Mutations in a minibinder against a Triticinae ubiquitin-like domain

The target is a ubiquitin-like domain-containing protein from Triticinae, possibly just one domain of it, and the binder is an 89-residue minibinder.

Target sequence: AQPSAQPQTYLDLAPTTAKPPPRNQSPSRRPLHKNRSRSMKIHVRLLNNTAHDLEVEGSDTIGSVKAKIMEKEGVPPQQQLLFFADEGLEDARTLADHGIEDGASVCLIAINMQG

Starting design: LNLNYMFNMKEIRRVVLKLFKAMKSRMSLEDFARFVEKFGSKMKSGVYTAKELFRKLVDSFLDLFPDASREELEDFIRKLRKVMEEVEQ

Predicted structure:
């Protein structure tokens, strides 16, 4: 049964802190709510000052970030070098391992090989 | 450093990144980007022996800094060899 077909007055802690009775339908996305805003944005900047925003998570590896860059810029990951705070980023490390947080600017240098 | 060791593209990128870390007290990121541009222009995708890779990286340094002193060149070479040995392992 779904007796509280949403309209429960005394439910869970839907954040109806204003009133004790919560309510059912907090925003229809409660339990299936995927609001895990662990995602963050970083700014990938090229030396010509163009920049792109990228949706990432701190647990993403640098290699996965390069794959996302390839999807946006078309640069193969094997030609990408990424830098943050004058430090080169290693593919197997995560953004968090490099101390990269929401809003950070990361510099991209591409090795433009022929072939 | 085994001069016949073959570096693939993943290893080459690691050499370049580690080289930047070793050289960042002497080269700005802008200088390093120009170094990488010189290096890329001498490369095709593929596998290189350590001898070939070493020569191309040294040539790229000299293209960017043709007036480098002997001491500066020796410092670069020492750092490059160390980095290549680290990646070879």
């Amino acid at each position: 049964a779904q007796p509280s077909a949403q309209p429960q007055t005394y439910l869970d802690l839907a954040p109806t802190t204003a009133k004790p009775p919560p309510r059912n339908q907090s925003p229809s996305r409660r339990p299936l709510h995927k609001n895990r805003s662990r995602s963050m944005k970083i700014h990938v900047r090229l030396l010509n000052n163009t920049a792109h925003d990228l949706e990432v998570e701190g647990s993403d590896t640098i290699g996965s970030v390069k794959a996302k860059i390839m999807e946006k810029e078309g640069v193969p990951p094997q030609q990408q070098l990424l830098f943050f705070a004058d430090e080169g980023l290693e593919d197997a490390r995560t953004l968090a391992d490099h101390g990269i947080e929401d809003g950070a600017s990361v510099c991209l240098i591409a090795i433009n090989m022929q072939g | 450093l085994n001069l016949n060791y073959m570096f693939n593209m993943k290893e080459i990128r690691r050499v370049v990144l580690k080289l930047f870390k070793a050289m960042k007290s002497r080269m700005s990121l802008e200088d390093f980007a120009r170094f990488v541009e010189k290096f890329g222009s001498k490369m095709k995708s593929g596998v290189y022996t350590a001898k070939e890779l070493f020569r191309k990286l040294v040539d790229s340094f000299l293209d960017l800094f043709p007036d480098a002193s002997r001491e500066e060149l020796e410092d670069f070479i020492r750092k490059l060899r160390k980095v290549m040995e680290e990646v070879e392992q």

All structures and binding outcomes here come from computation, and none has been measured.

The starting design lays two helices against the target's strands and nearby loops. On binder helix 1, Met9 touches target Met113, Arg13 reaches target Gln78 and Asp91, and Leu17 and Phe20 meet target Phe83. On helix 2, Leu29, Phe32, Ala33 and Val36 cover a hydrophobic patch made of target Leu47, Leu81, Phe83, Cys107, Ile109 and Ile111. In a binder loop, Met43 forms a backbone hydrogen bond with target Gln114.

Each variant is built on and compared with the working design, the best so far. Residues belong to the binder unless marked as the target's.

1. Problem: Arg13 forms a salt bridge with target Asp91 and a hydrogen bond to the backbone of target Gln78, while Leu17 rests on target Leu81 and Phe83. What does Arg13→Lys/Leu17→Tyr do? Solution: Predicted affinity holds about level, and the starting design stays. Lys13 lacks both polar contacts and remains near the like charge of target Lys66. Tyr17 touches target Phe83 and Gly88. The mutations could be individually neutral or could offset each other.

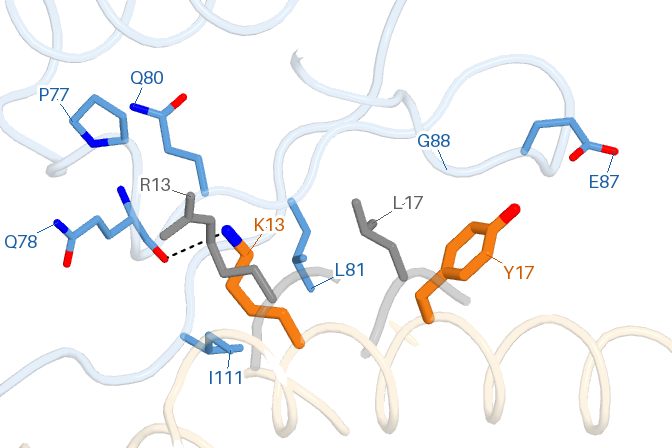
Arg13→Lys/Leu17→Tyr near target Gln78, Leu81 and Gly88, with old side chains gray, new ones orange and target residues blue. Each close-up shows one of several predicted models, with close polar atoms joined by dashes; the text follows the consensus of the predictions, so the two can differ.

2. Problem: Arg13 pairs with target Asp91 but also lies near positive target Lys66, and Ser41 on helix 2 has no lasting target contact. What follows from Arg13→Gln/Ser41→Lys? Solution: The modelled interface improves greatly, and this becomes the working design. Gln13 hydrogen-bonds to the backbone of target Pro77, Gln78 and Gln80. The Lys41 backbone bonds to target Gln114, and Lys24 gains a salt bridge with target Glu87. A neutral amide plausibly suits this stretch of backbone while avoiding charge repulsion, though neither mutation can take sole credit.

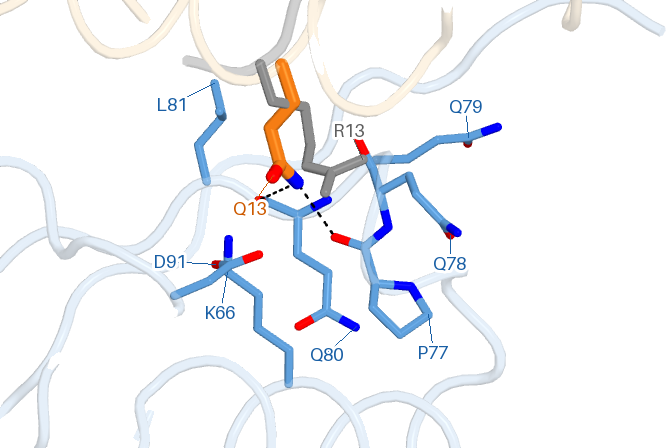
Arg13→Gln beside target Lys66, Pro77, Gln78, Gln80 and Asp91.

3. Problem: Gln13 now bonds to the target backbone around Gln78. How does Gln13→Phe fare? Solution: Predicted affinity falls sharply. Phe13 still touches target Gln78, but its ring cannot make the amide's hydrogen bonds, which is the likely cost. Val36 also loses contact with target Leu81.

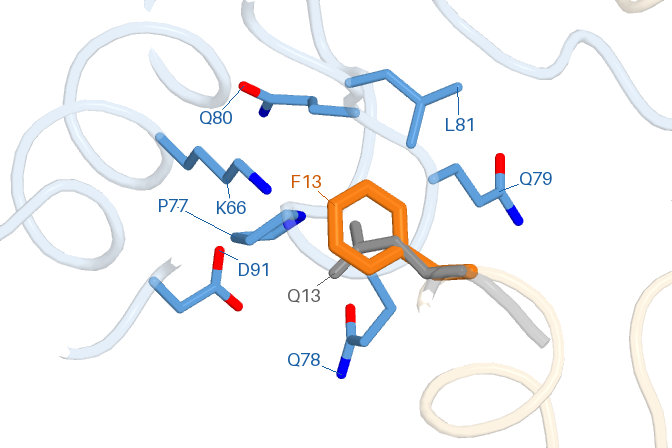
Gln13→Phe with target Pro77, Gln78 and Gln80.

4. Problem: Gly40 on helix 2 only grazes the target loop from Ile111 to Gln114. What happens with Gly40→Asn? Solution: The modelled interface deteriorates, so glycine stays. Asn40 hydrogen-bonds to target Ala110 and Asn112 and lies against target Ile111. Meanwhile, Met9 shifts from target Met113 to target Gln78 and Ile111, and target Leu81 gains contact with Gln13 but loses Val36. Making room for a side chain may disturb the packing more than the new bonds repay.

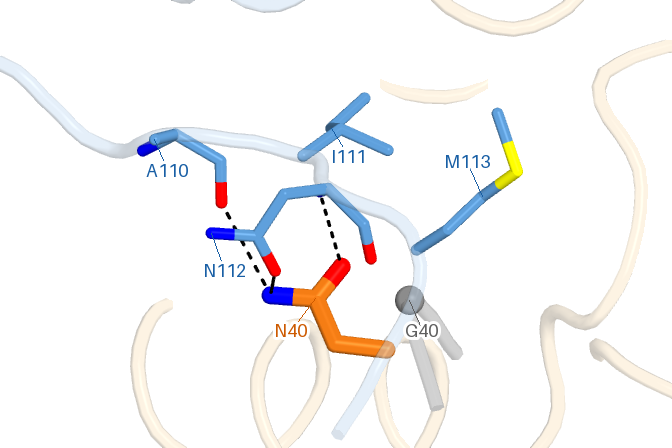
Gly40→Asn next to target Ala110, Ile111 and Asn112.

5. Problem: Gln13 holds the target backbone, and Leu17 contacts target Leu81, Phe83 and Gly88. What is the effect of Gln13→Lys/Leu17→Tyr? Solution: Predicted affinity falls a long way, and the pair is set aside. Tyr17 keeps leucine's contacts and adds hydrogen bonds to the backbone of target Leu82 and Leu89. Lys13, however, gives up glutamine's bonds and brings positive charge near target Lys66. The Lys24 salt bridge disappears, as do the contacts of Leu29 with target Ile109 and Phe39 with target Ile111. Lysine looks the likelier cause, but this variant cannot separate the two.

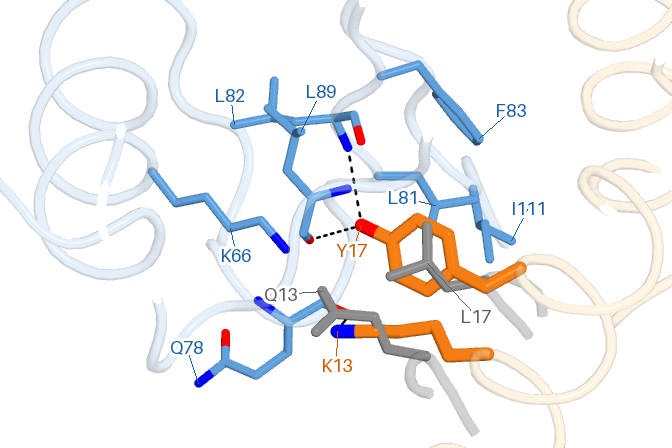
Gln13→Lys/Leu17→Tyr among target Lys66, Leu81, Leu82, Phe83 and Leu89.

6. Problem: Val36 on helix 2 sits against target Leu81, Ile109 and Ile111. How does the interface respond to Val36→Trp? Solution: The modelled interface deteriorates badly. No reliable bound arrangement emerges, so new contacts cannot be assigned. Tryptophan is probably too bulky for the space valine occupies.

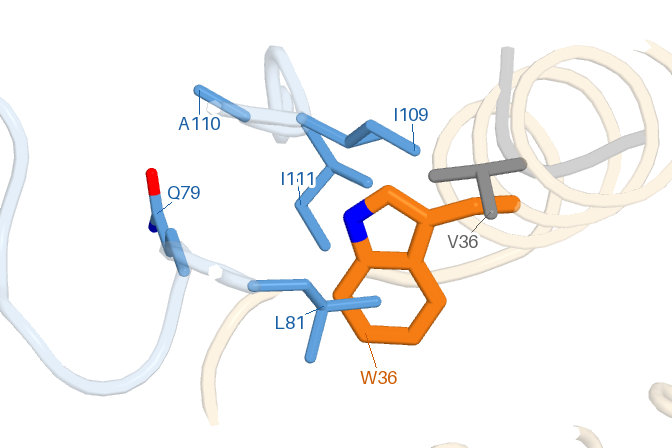
Val36→Trp facing target Leu81, Ile109 and Ile111.

7. Problem: Phe20 on helix 1 leans on target Phe83. What comes of Phe20→Leu? Solution: There is a large fall in predicted affinity, and the binder's placement becomes uncertain. Leucine is still hydrophobic, which suggests that the size or flat face of the ring matters.

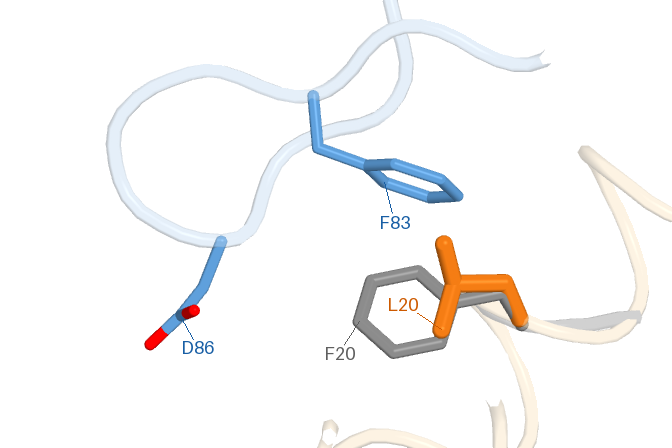
Phe20→Leu laid onto the working design's pose, near target Phe83 and Asp86.

8. Problem: Gly40 makes only glancing contact with target Ile111 through Gln114. What does Gly40→His bring? Solution: The modelled interface deteriorates severely, leaving no trustworthy pose. A ring may not fit where helix 2 passes so near the target loop.

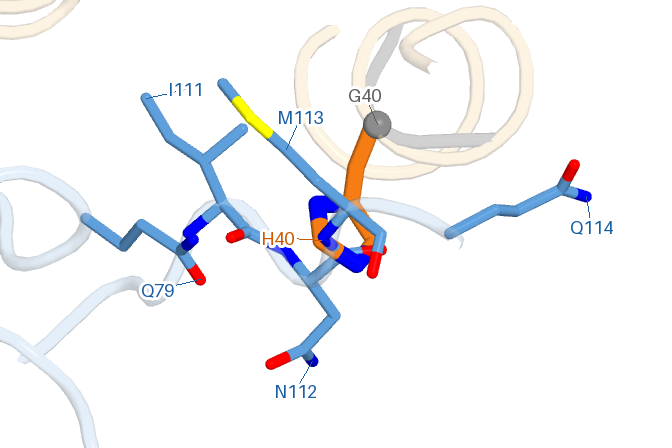
Gly40→His laid onto the working design's pose, beside target Gln79 and Ile111 through Gln114.

9. Problem: Phe20 meets target Phe83, one aromatic residue against another. How does Phe20→Met compare? Solution: Predicted affinity falls steeply, and the binder cannot be placed with confidence. Methionine is longer and more flexible than leucine, yet it too appears unable to replace the ring.

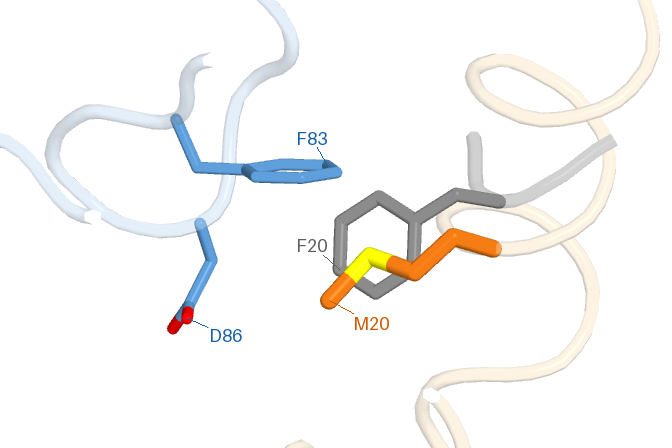
Phe20→Met with target Phe83 and Asp86.

10. Problem: Gln13 bonds to the backbone of target Pro77, Gln78 and Gln80. What does Gln13→Lys do alone? Solution: The modelled interface deteriorates greatly, with no dependable pose to inspect. Lysine is thus enough to cause a loss like that in variant 5, probably through missing amide bonds and repulsion from target Lys66.

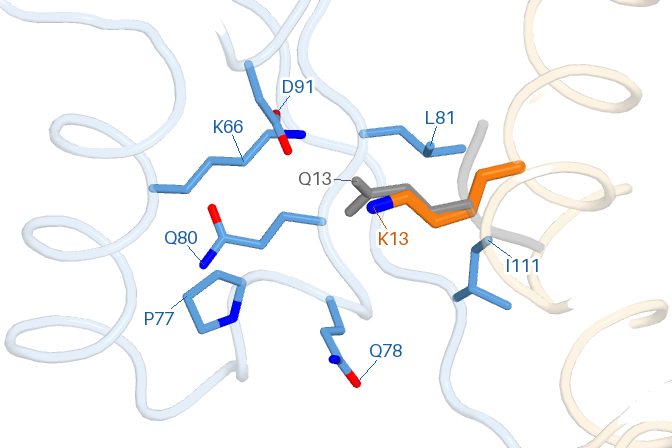
Gln13→Lys near target Lys66, Pro77, Gln78 and Gln80.

11. Problem: Phe20 contacts target Phe83, and Gly40 skims the target loop around Asn112. What results from Phe20→Lys/Gly40→Met? Solution: Predicted affinity falls heavily, and the bound geometry is unresolved. Losing the ring and crowding the loop could each contribute, as the single mutations at these positions suggest.

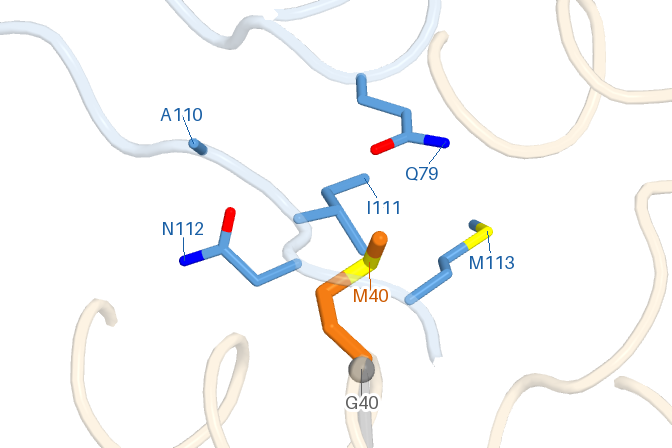
Gly40→Met laid onto the working design's pose, near target Ile111, Asn112 and Met113.

12. Problem: On helix 2, Phe32 touches target Phe83, and Val36 touches target Leu81, Ile109 and Ile111. How does Phe32→Trp/Val36→Trp turn out? Solution: The modelled interface deteriorates sharply, and no convincing pose is found. Trp36 was already damaging alone, presumably through bulk, so this says little about Trp32.

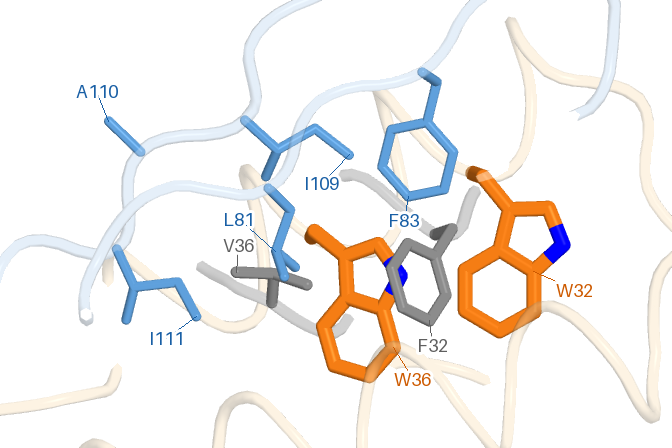
Phe32→Trp/Val36→Trp opposite target Leu81, Phe83, Ile109 and Ile111.

13. Problem: In the working design, still variant 2, Leu17 lies against target Leu81, Phe83 and Gly88. What does Leu17→Tyr do alone? Solution: Predicted affinity rises strongly, and the mutation is carried forward. Tyr17 keeps those contacts and hydrogen-bonds to target Lys66 and the backbone of target Leu82 and Leu89. Met9 trades target Met113 for target Gln78, Gln79 and Ile111. Tyrosine seems to suit a hydrophobic site with a polar rim, the ring packing while the hydroxyl bonds. In variant 5, Lys13 evidently masked this benefit.

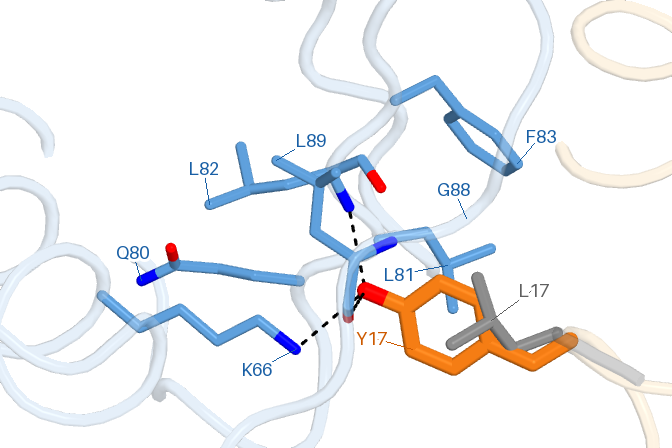
Leu17→Tyr among target Lys66, Leu81, Leu82, Phe83, Gly88 and Leu89.

14. Problem: With Tyr17 in place, Gly40 still just brushes target Ile111 through Gln114. What does Gly40→Asn do in this setting? Solution: The modelled interface deteriorates greatly. Asn40 again bonds to the backbone of target Ala110 and Asn112, and Val16 reaches target Ile111, but Leu29 loses target Ile109 and Val36 loses target Leu81. The local bonds appear to come at the expense of packing along helix 2.

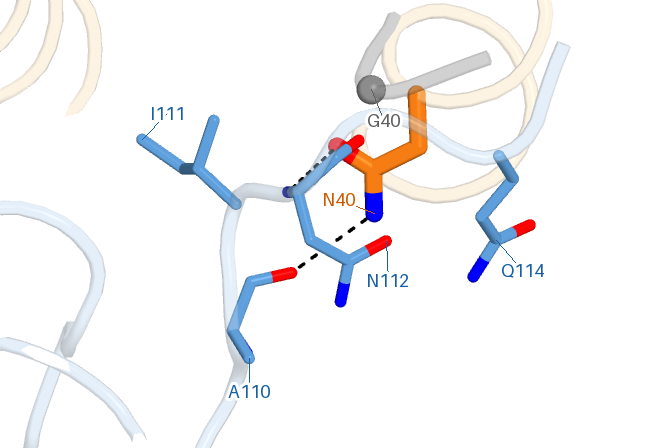
Gly40→Asn with target Ala110, Ile111, Asn112 and Gln114.

15. Problem: Val16 on helix 1 touches target Leu81. What follows from Val16→Leu? Solution: The modelled interface improves, and Leu16 joins the working design. It contacts both target Leu81 and Ile111, so the longer side chain probably fills spare hydrophobic space. Gln13 also gains contact with target Leu81, and Lys24 hydrogen-bonds to the backbone of target Asp86.

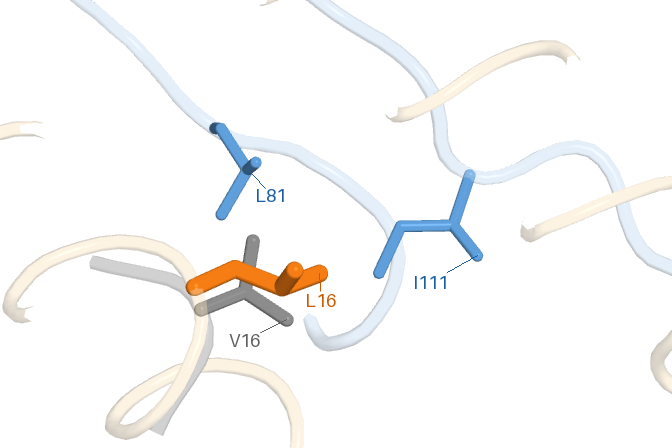
Val16→Leu beside target Leu81 and Ile111.

16. Problem: Phe39 on helix 2 rests against target Ile111. What is the effect of Phe39→Glu? Solution: Predicted affinity falls by a wide margin. Glu39 makes no persistent target contact, and a charged carboxylate is likely a poor substitute for a ring covering isoleucine.

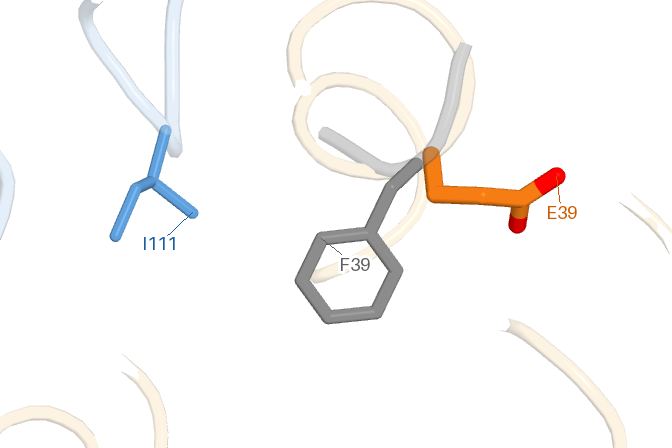
Phe39→Glu next to target Ile111.

17. Problem: Gly40 now shares a backbone hydrogen bond with target Gln114. How does Gly40→Tyr fare? Solution: The modelled interface deteriorates severely. Tyr40 touches target Gln79 and Ile111, but the backbone bond is gone. Leu16 and Val36 both lose target Ile111, and Leu29 loses target Ile109. The ring seems to displace the residues that covered this patch.

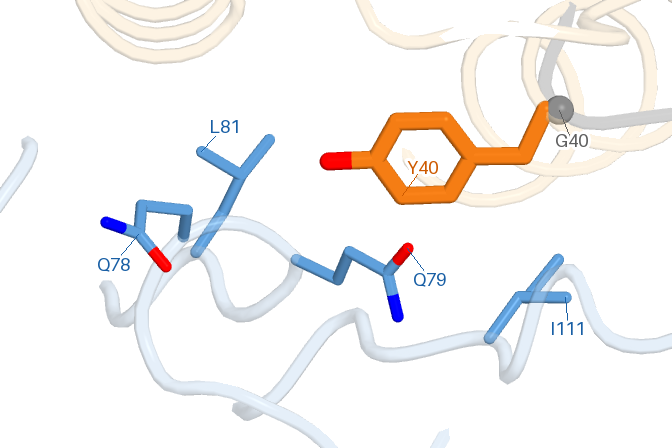
Gly40→Tyr near target Gln79 and Ile111, with the old binder laid onto the new pose.

18. Problem: Gly46, in a binder loop, has only faint contact with target Met113. What happens with Gly46→Pro? Solution: Predicted affinity is essentially unchanged, and the working design keeps glycine. Pro46 is just as marginal a neighbor of target Met113, so the position probably contributes little.

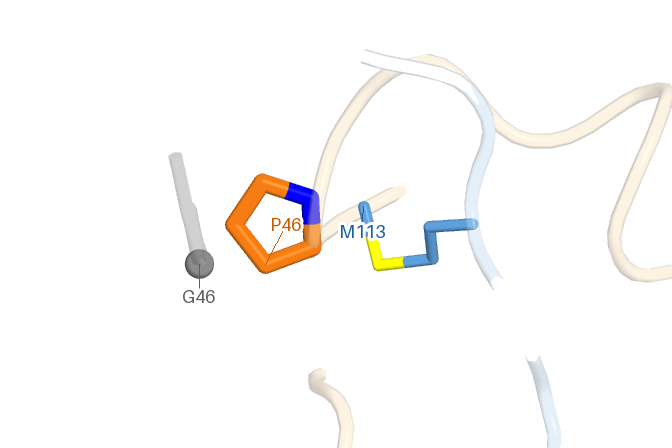
Gly46→Pro near target Met113.

The best design overall is variant 15, which carries Arg13→Gln/Val16→Leu/Leu17→Tyr/Ser41→Lys. Its predicted affinity is far above that of the starting design, and its interface is modelled with confidence.

Final design: LNLNYMFNMKEIQRVLYKLFKAMKSRMSLEDFARFVEKFGKKMKSGVYTAKELFRKLVDSFLDLFPDASREELEDFIRKLRKVMEEVEQ

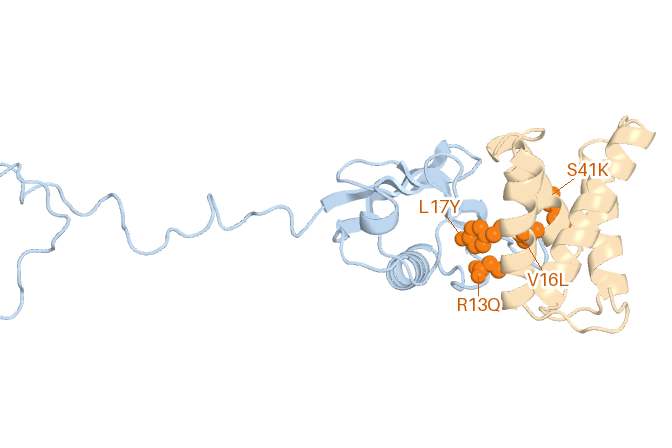
The whole final complex, with the target pale blue, the binder pale orange and the side chains that differ from the start as orange spheres.

The predictions favor a binder that covers the hydrophobic patch around target Leu81, Phe83, Ile109 and Ile111 and hydrogen-bonds to the backbone at its edges. On helix 1, that means a neutral amide, glutamine, at 13 for the target backbone around Gln78, and leucine at 16 to span target Leu81 and Ile111. Tyrosine at 17 supplies both packing and hydrogen bonds, and phenylalanine at 20 gives target Phe83 an aromatic partner.

On helix 2, they favor compact valine at 36, a hydrophobic ring at 39 and glycine at 40, whose backbone joins that of Met43 in bonding to target Gln114. Leu29, Phe32 and Ala33 extend the hydrophobic face, although none is varied alone. Lys41 has no steady target contact in the final model, so its own contribution is uncertain.

The predictions disfavor lysine or phenylalanine at 13, non-aromatic replacements at 20, tryptophan at 36, glutamate at 39 and every side chain tried at 40, even one that adds hydrogen bonds.